Fitting a nanobody to a helical face of mycothiol acetyltransferase

This site on mycothiol acetyltransferase from Planococcaceae posed a mixed chemical problem. Its helices displayed isoleucine, methionine and leucine right beside glutamate, aspartate and arginine, with strands and loops along the edges. A nanobody had to cover the greasy surface while leaving the neighbouring polar groups with either water or a suitable partner.

Target sequence: MEIRILTAEDAEFYRELRIEALMLSPDAFGATLEEALDKPVEKTAERLSSPSATTFGAFVGGRLLGNVTLMRNTPAKLQHRANVVGVYVTPSARGRKIASRLMEALIEHAKSLEGLEQLYLAVVSGNGPAIELYQNCGFEKYGTEYRSMKAEGRYIDEDLMVRFL

Starting nanobody: QLQLVESGGGLVQAGGSLRLSCTASGSAFIMGWFRQGPGKEREFVAYILLRTGDTYYADSVKGRFTISRDNAKNTLYLQMNSLKSEDTAVYYCAAIGPYGGRYYLVWGKGTRVTVSS

Here is the predicted structure of the unmutated complex.
């Protein structure tokens, strides 16, 4: 298994995995499947090359099986903070500690960034496996955002978690 | 461009079985089944990830329906057992595949399943 930063050359791998994620776990992500299908591959390549976002991928046998993104805030008063988004591992690869390995790589990278002090994420309330993963990575819950997302006439609450580096 | 043709629908008594087929004319990386009952919105039934063979089912059909694929025939199947009146619907094959630098969700025309009591 190889953990590495994705580049523009990985755009098709990343896009297929993201479409898969939105089909199988739509409540875990802010984007919709329709929004993801509507994007041309060039936009995905631009995203992967963005200086404010670093996406880590887990490869096994040349296949991208999981990913996570570190998104650093751009406003001057917020540059000490970043968000962890897009955590996903394909179902058949679960139980191989891929998600924890991705989080470790992201956290180590974050520690190397000048001025970055704290990481934030949101997770669907009641998602025990994901919450436990993040707790094992040193994240702690500090609140719940009620009605954080709305989909198909229902509301989705999210737990808010932080880790100081 | 990906096209989908379903078959295998029909009338069946409650407790019975049917097998639906969907033949694809092109490449896909996800295929699945949705259904739309009378006066209802279209709902998810099952997916299969063609890269890994992983399957996912709606709670309402778990244990009764089985999705599978014959890669040689480029054909998706839905085996429906222990059918109930609430399974009455038009069943649609769906697939996501690449075309022209984008991905497209493609639908079949549908095949009708009626479960009589």

All the structures, gains and losses described here were computed rather than measured. Residues are numbered sequentially along each chain, not by an antibody scheme. Each step was made on the template, meaning the best design up to that point.

Step 1 was R51→N + Y103→K. Nanobody R51 had formed a salt bridge with target E20 and a backbone hydrogen bond to R63, while Y103 lay against target R15, E16 and I19 and hydrogen-bonded to E16. The variant was a much poorer predicted binder and could not be placed reliably on the target. Giving up a charge pair and an aromatic surface together was probably too costly.

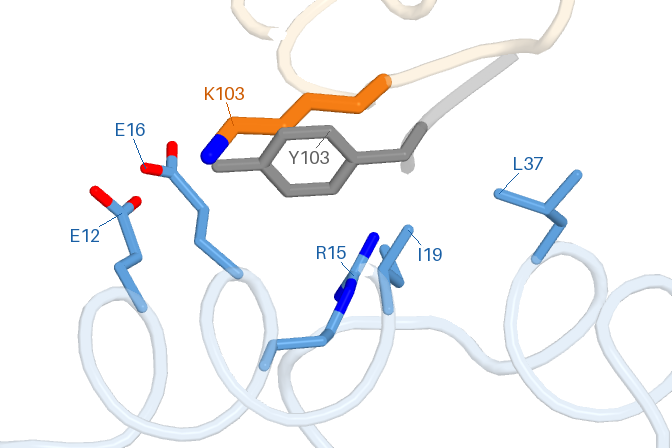
Y103→K overlaid on the template pose near target R15, E16 and I19, with the old side chain gray, the new one orange and target residues blue. Dashes in these pictures mark polar contacts in a single prediction; the discussion ignores those that don't recur across predictions.

Step 2 combined I30→M + L49→K + G101→L + R102→L. Nanobody I30 had touched target E20 and M23, and L49 had touched E20. The G101 backbone had hydrogen-bonded to target R15 and V41, and R102 had paired with target D38. A large predicted loss followed. No dependable pose emerged, so the lost D38 salt bridge was only one suspect among several.

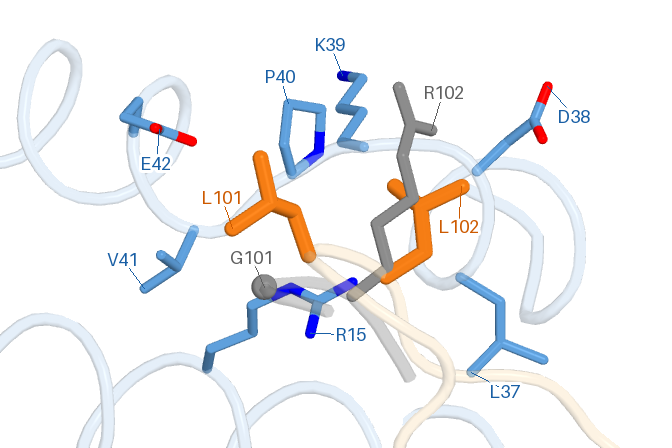
R102→L and G101→L beside target R15, D38, P40 and V41.

Step 3 tried R51→E + T52→K + D54→H + R102→H. The two arginines had paired with target E20 and D38, T52 had grazed target T90 and S92, and D54 had hydrogen-bonded to S92. This came out far behind in the prediction, with no settled binding mode. Removing the salt bridges and putting an acid near target E20 plausibly turned attraction into repulsion.

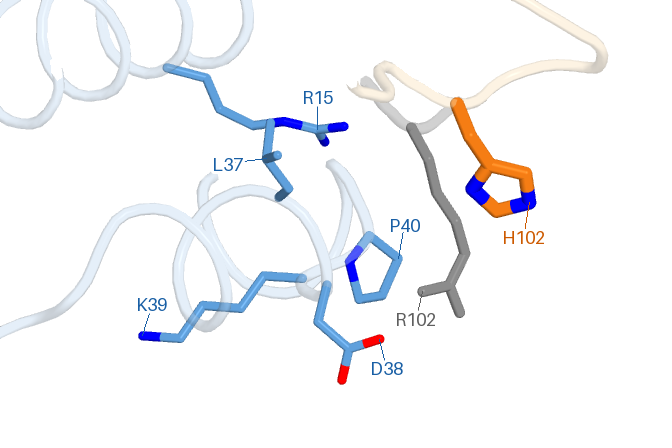
R102→H overlaid on the template pose near target L37, D38 and K39.

Step 4 introduced Y47→M + G101→T + Y103→M + Y104→E. Nanobody Y47 had rested on target M23 and L24, G101 had offered only backbone bonds, Y103 had covered target R15, E16 and I19, and Y104 had no lasting contact. The result was a large predicted gain, and it became the template.

M47 still covered target M23 and L24. T101 kept the backbone bonds to target R15 and V41 and added packing against P40 and E42. M103 left target E16 but reached L37, with both packing and a backbone-to-backbone hydrogen bond. E104 found no steady partner, I30 lost its packing, and R51 lost its bond to target R63. A closer fit of the nanobody loop along target L37 to E42 seemed the likeliest explanation, although no substitution was isolated.

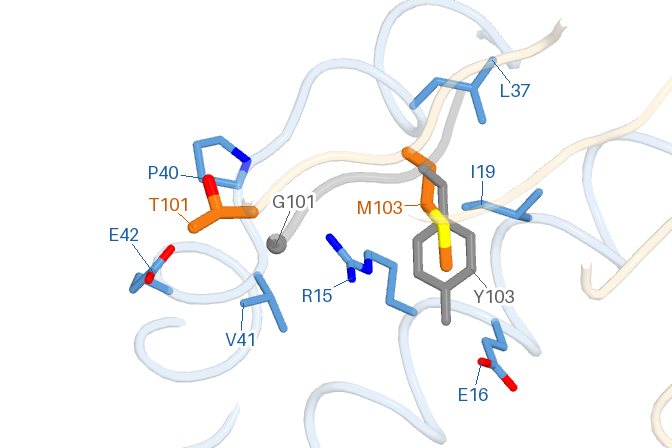
Y103→M and G101→T among target R15, I19, L37, P40, V41 and E42.

Step 5 paired R51→Y + I96→T. R51 had held target E20 and the backbone of L64, and I96 had sat among target I19, M23 and L37. The pair was expected to reduce affinity sharply, and the model gave no trustworthy pose. Either the missing charge or a hydroxyl in that hydrophobic cluster could have been responsible.

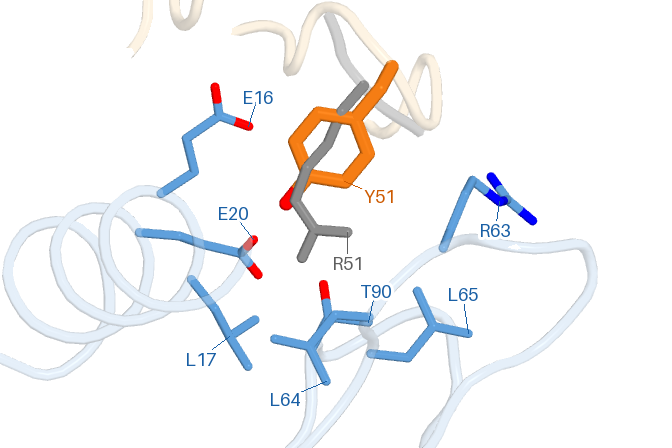
R51→Y overlaid on the template pose near target E20, R63 and L64.

Step 6 made F29→L + L105→M. F29 had leaned on target E16 and I19, while L105 had only brushed target L37. This was a better predicted binder and was carried forward. Both new residues kept the same partners, and nanobody I30 regained its contact with target M23. The smaller leucine may have let its neighbour settle, but the contacts did not show which substitution helped.

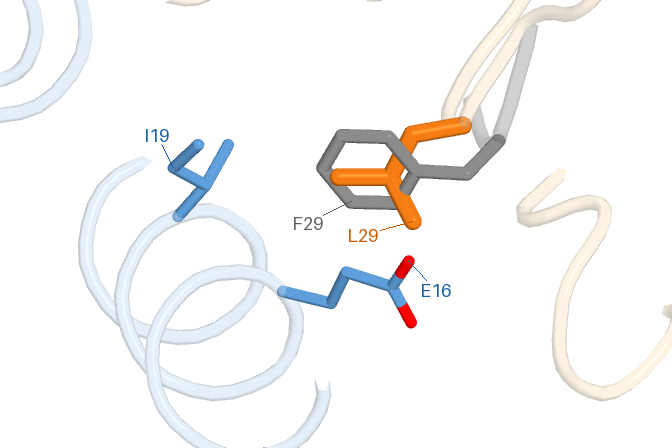
F29→L next to target E16 and I19.

Step 7 was L29→D + R51→Y + T52→D + D54→L. L29 had covered target E16 and I19, R51 had engaged target E20 and L64, T52 had skimmed target R63, T90 and S92, and D54 had bonded to S92. The predicted loss was large, and the placement became uncertain. Adding acids and removing an arginine probably suited this glutamate-rich helix badly.

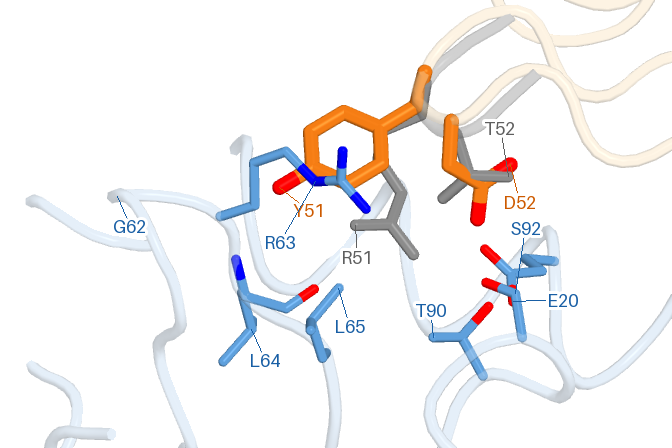
R51→Y and T52→D overlaid on the template pose near target E20, R63, L64 and S92.

Step 8 made R51→S alone, replacing the side chain that had bridged to target E20 and hydrogen-bonded to the L64 backbone. It came out far behind in the prediction. S51 managed only a backbone hydrogen bond to target R63. Serine is short and neutral, so the result suggested that arginine's reach and charged hydrogen-bond donors mattered here, consistent with the earlier variants that replaced it.

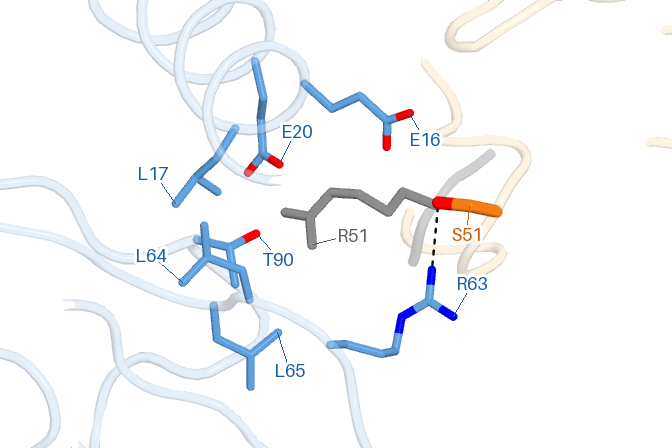
R51→S facing target E20, R63 and L64.

Step 9 tested L29→H, where leucine had lain against target E16 and I19. The variant was a much poorer predicted binder. H29 touched and hydrogen-bonded to E16 but no longer covered I19. Nanobody Y56 gained a bond to target T90, while I30 lost target M23 and I96 lost target L33. The new hydrogen bonds apparently did not repay the lost hydrophobic packing, perhaps because water already satisfied those polar groups.

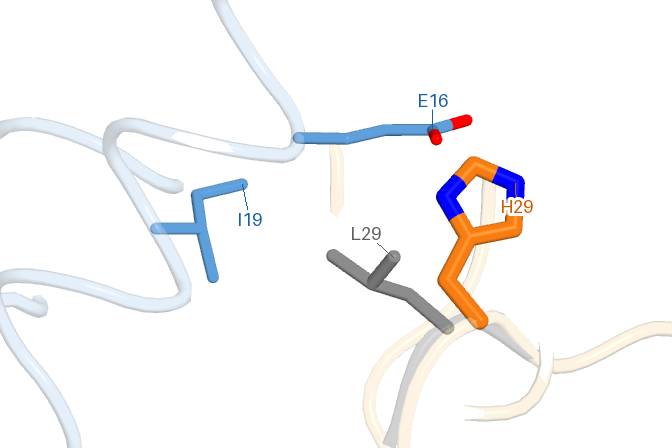
L29→H next to target E16 and I19.

Step 10 tested Y56→V, where tyrosine had lain against target L24 and P91. It came out ahead in the prediction and became the template. V56 kept only L24, but nanobody L49 now reached P91, and D54 gained a hydrogen bond to the target S92 backbone. Removing the bulky ring probably let these neighbours approach the target loop more closely.

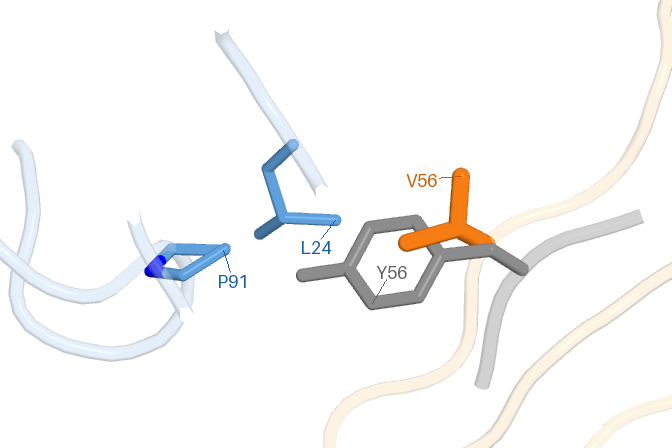
Y56→V beside target L24 and P91.

Step 11 combined M47→G + R51→K + T52→Y + T101→Y. M47 had covered target M23 and L24, R51 had engaged target E20, R63 and L64, T52 had made only glancing contacts, and T101 had fitted against target R15 and P40 to E42. The set was expected to reduce affinity greatly. G47 lost steady contact, K51 paired with target E16 instead of E20, Y52 leaned on target R63, and Y101 hardly reached its former partners. Nanobody E41 also came near the like-charged target E152. The damage looked widely spread, and keeping a positive charge at position 51 had not preserved the original salt bridge.

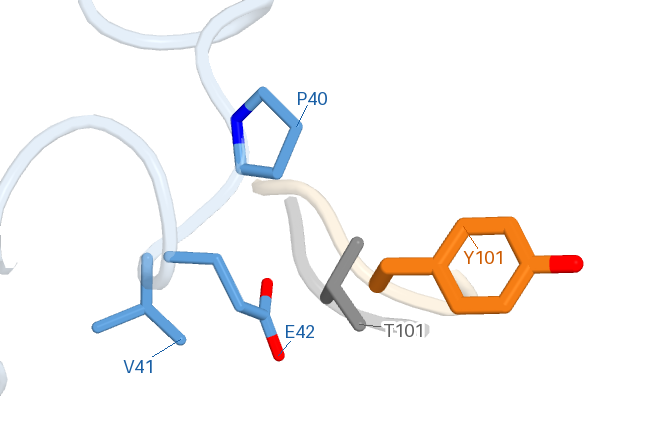
T101→Y beside target P40, V41 and E42.

Step 12 restored two starting residues with T101→G + M105→L. T101 had packed against target P40 and E42 and bonded to R15 and V41, while M105 had grazed target L37. This was a predicted loss. G101 retained only the R15 bond, whereas L105 grazed L37 as before. That pointed toward threonine's packing and more restricted backbone, though the two reversions were not separated.

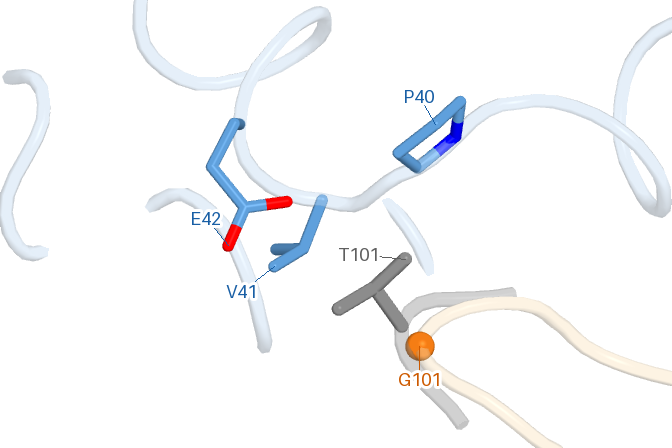
T101→G beside target P40, V41 and E42.

Step 13 tried I30→E + R51→G + T101→M + M105→Y. I30 had touched target M23, R51 had held target E20, R63 and L64, T101 had lain along target P40 to E42, and M105 had skimmed target L37. The design fell far behind in the prediction and yielded no credible pose. Losing the arginine might have been enough, and a carboxylate beside target M23 may have added to the cost.

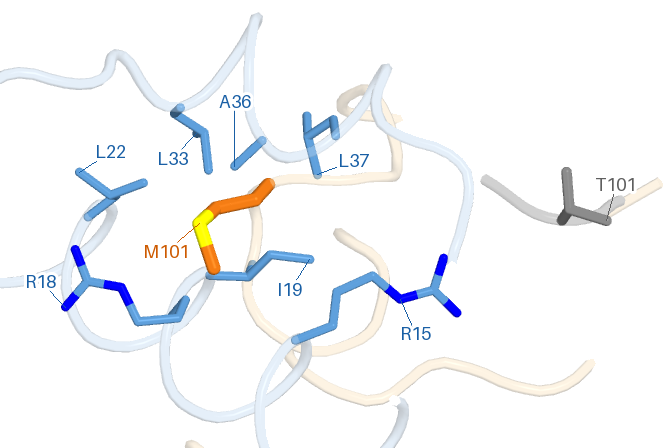
T101→M overlaid on the template pose, with target R15, I19, L33 and L37.

Step 14 was D54→N. The aspartate had rested against target P91 and S92, hydrogen-bonding to both the side chain and the backbone of S92. The predicted loss was large. N54 bonded to the target L64 backbone instead, and the nanobody shifted. Its F34 and F44 met target M23 and L24, its I30 moved from M23 to I19, and its L29 and L49 lost I19 and P91, respectively. Asparagine drops the charge and swaps an acceptor oxygen for a donor group, which probably spoiled the match with S92.

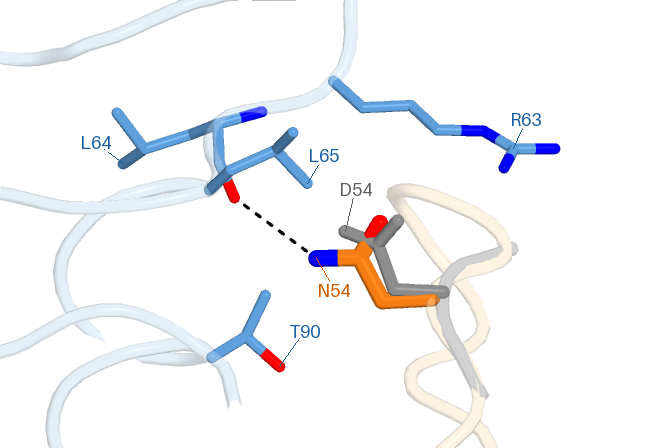
D54→N near target R63, L64, L65 and T90, with the template overlaid on the variant's pose.

Step 15 made I96→L, at a residue surrounded by target I19, M23, L33 and L37. This was a far poorer predicted binder, with no reliable pose to inspect. The two side chains are isomers of similar hydrophobicity, so shape was the likely issue. Isoleucine's branch near the backbone may have fitted the patch or supported the nanobody loop.

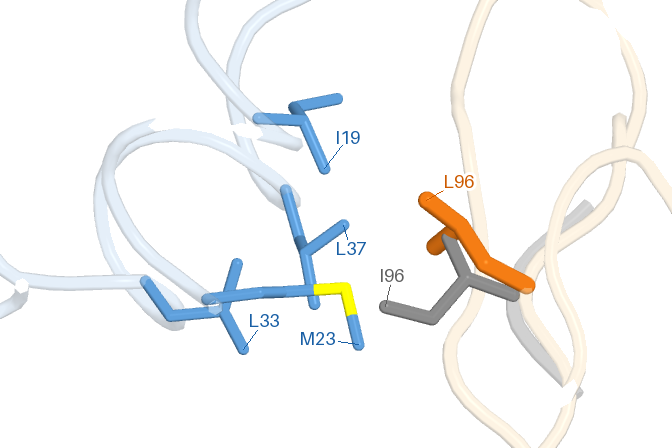
I96→L among target I19, M23, L33 and L37.

Step 16 tested L49→M, where leucine had touched target E20 and P91. The substitution was expected to reduce affinity. M49 kept E20 but exchanged P91 for target L24. The branched, less flexible leucine perhaps filled the space between the target's helix and loop better.

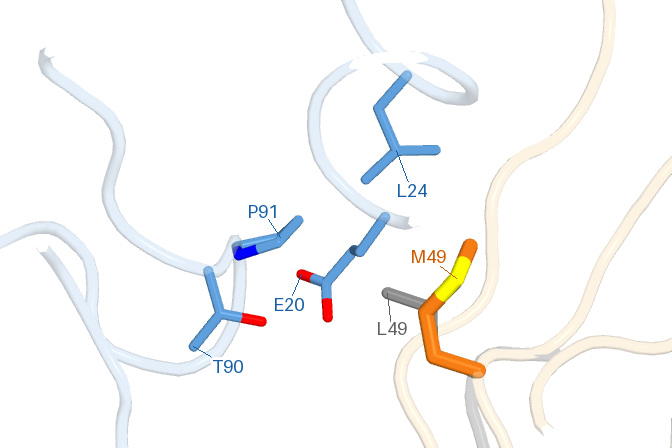
L49→M near target E20, L24 and P91.

Step 17 combined I30→W + R51→Y + T52→S + D54→L. I30 had touched target M23, R51 had engaged target E20, R63 and L64, T52 had brushed the nearby strand and loop, and D54 had held target P91 and S92. It came out far behind in the prediction. W30 still met M23, but the pose moved: Y51 reached target E12, F13 and E16, S52 met target F13, E16 and R63, and L54 lay on target L65 and T90. Nanobody I96 lost target I19 and L33, and L49 lost target P91. The fresh contacts apparently could not replace the original polar anchors and central packing.

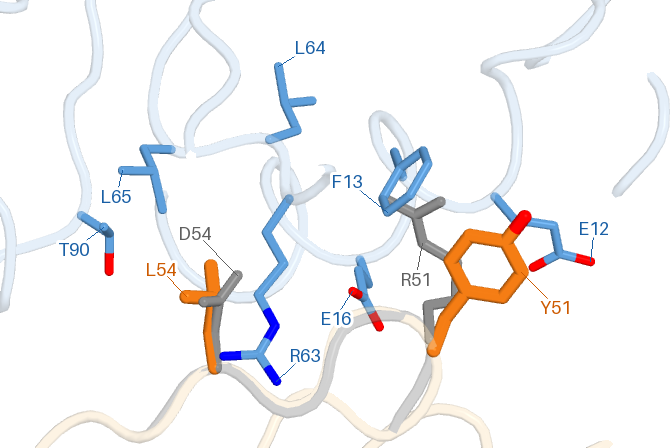
R51→Y and D54→L near target E12, F13, E16, L65 and T90, with the template overlaid on the variant's pose.

The best design overall was the template from step 10, carrying F29→L + Y47→M + Y56→V + G101→T + Y103→M + Y104→E + L105→M. It was a much better predicted binder than the starting nanobody, and its interface was modelled with confidence.

Final nanobody: QLQLVESGGGLVQAGGSLRLSCTASGSALIMGWFRQGPGKEREFVAMILLRTGDTVYADSVKGRFTISRDNAKNTLYLQMNSLKSEDTAVYYCAAIGPYGTRMEMVWGKGTRVTVSS

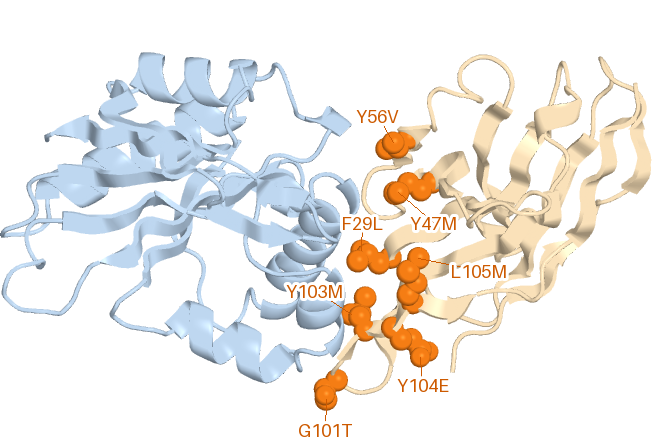
The whole final complex, with the target pale blue, the nanobody pale orange and the side chains that differ from the start as orange spheres.

For this target, the predictions favored a closely fitted hydrophobic centre. That meant isoleucine at nanobody position 96 against target I19, M23, L33 and L37, leucine at 29 over target E16 and I19, leucine at 49 reaching target P91, and a compact valine at 56 on target L24. Nanobody I30 and M47 added cover over target M23, though neither was tested alone.

Around that centre they favored specific polar anchors: arginine at 51 for target E20 and the L64 backbone, and aspartate at 54 for target S92. On the other side, supported only by combined substitutions, they favored threonine at 101 along target P40 to E42, arginine at 102 for target D38, and methionine at 103 against target R15, I19 and L37. They disfavored removing the anchors, putting polar side chains over the hydrophobic patch, and even the seemingly conservative D54→N, I96→L and L49→M.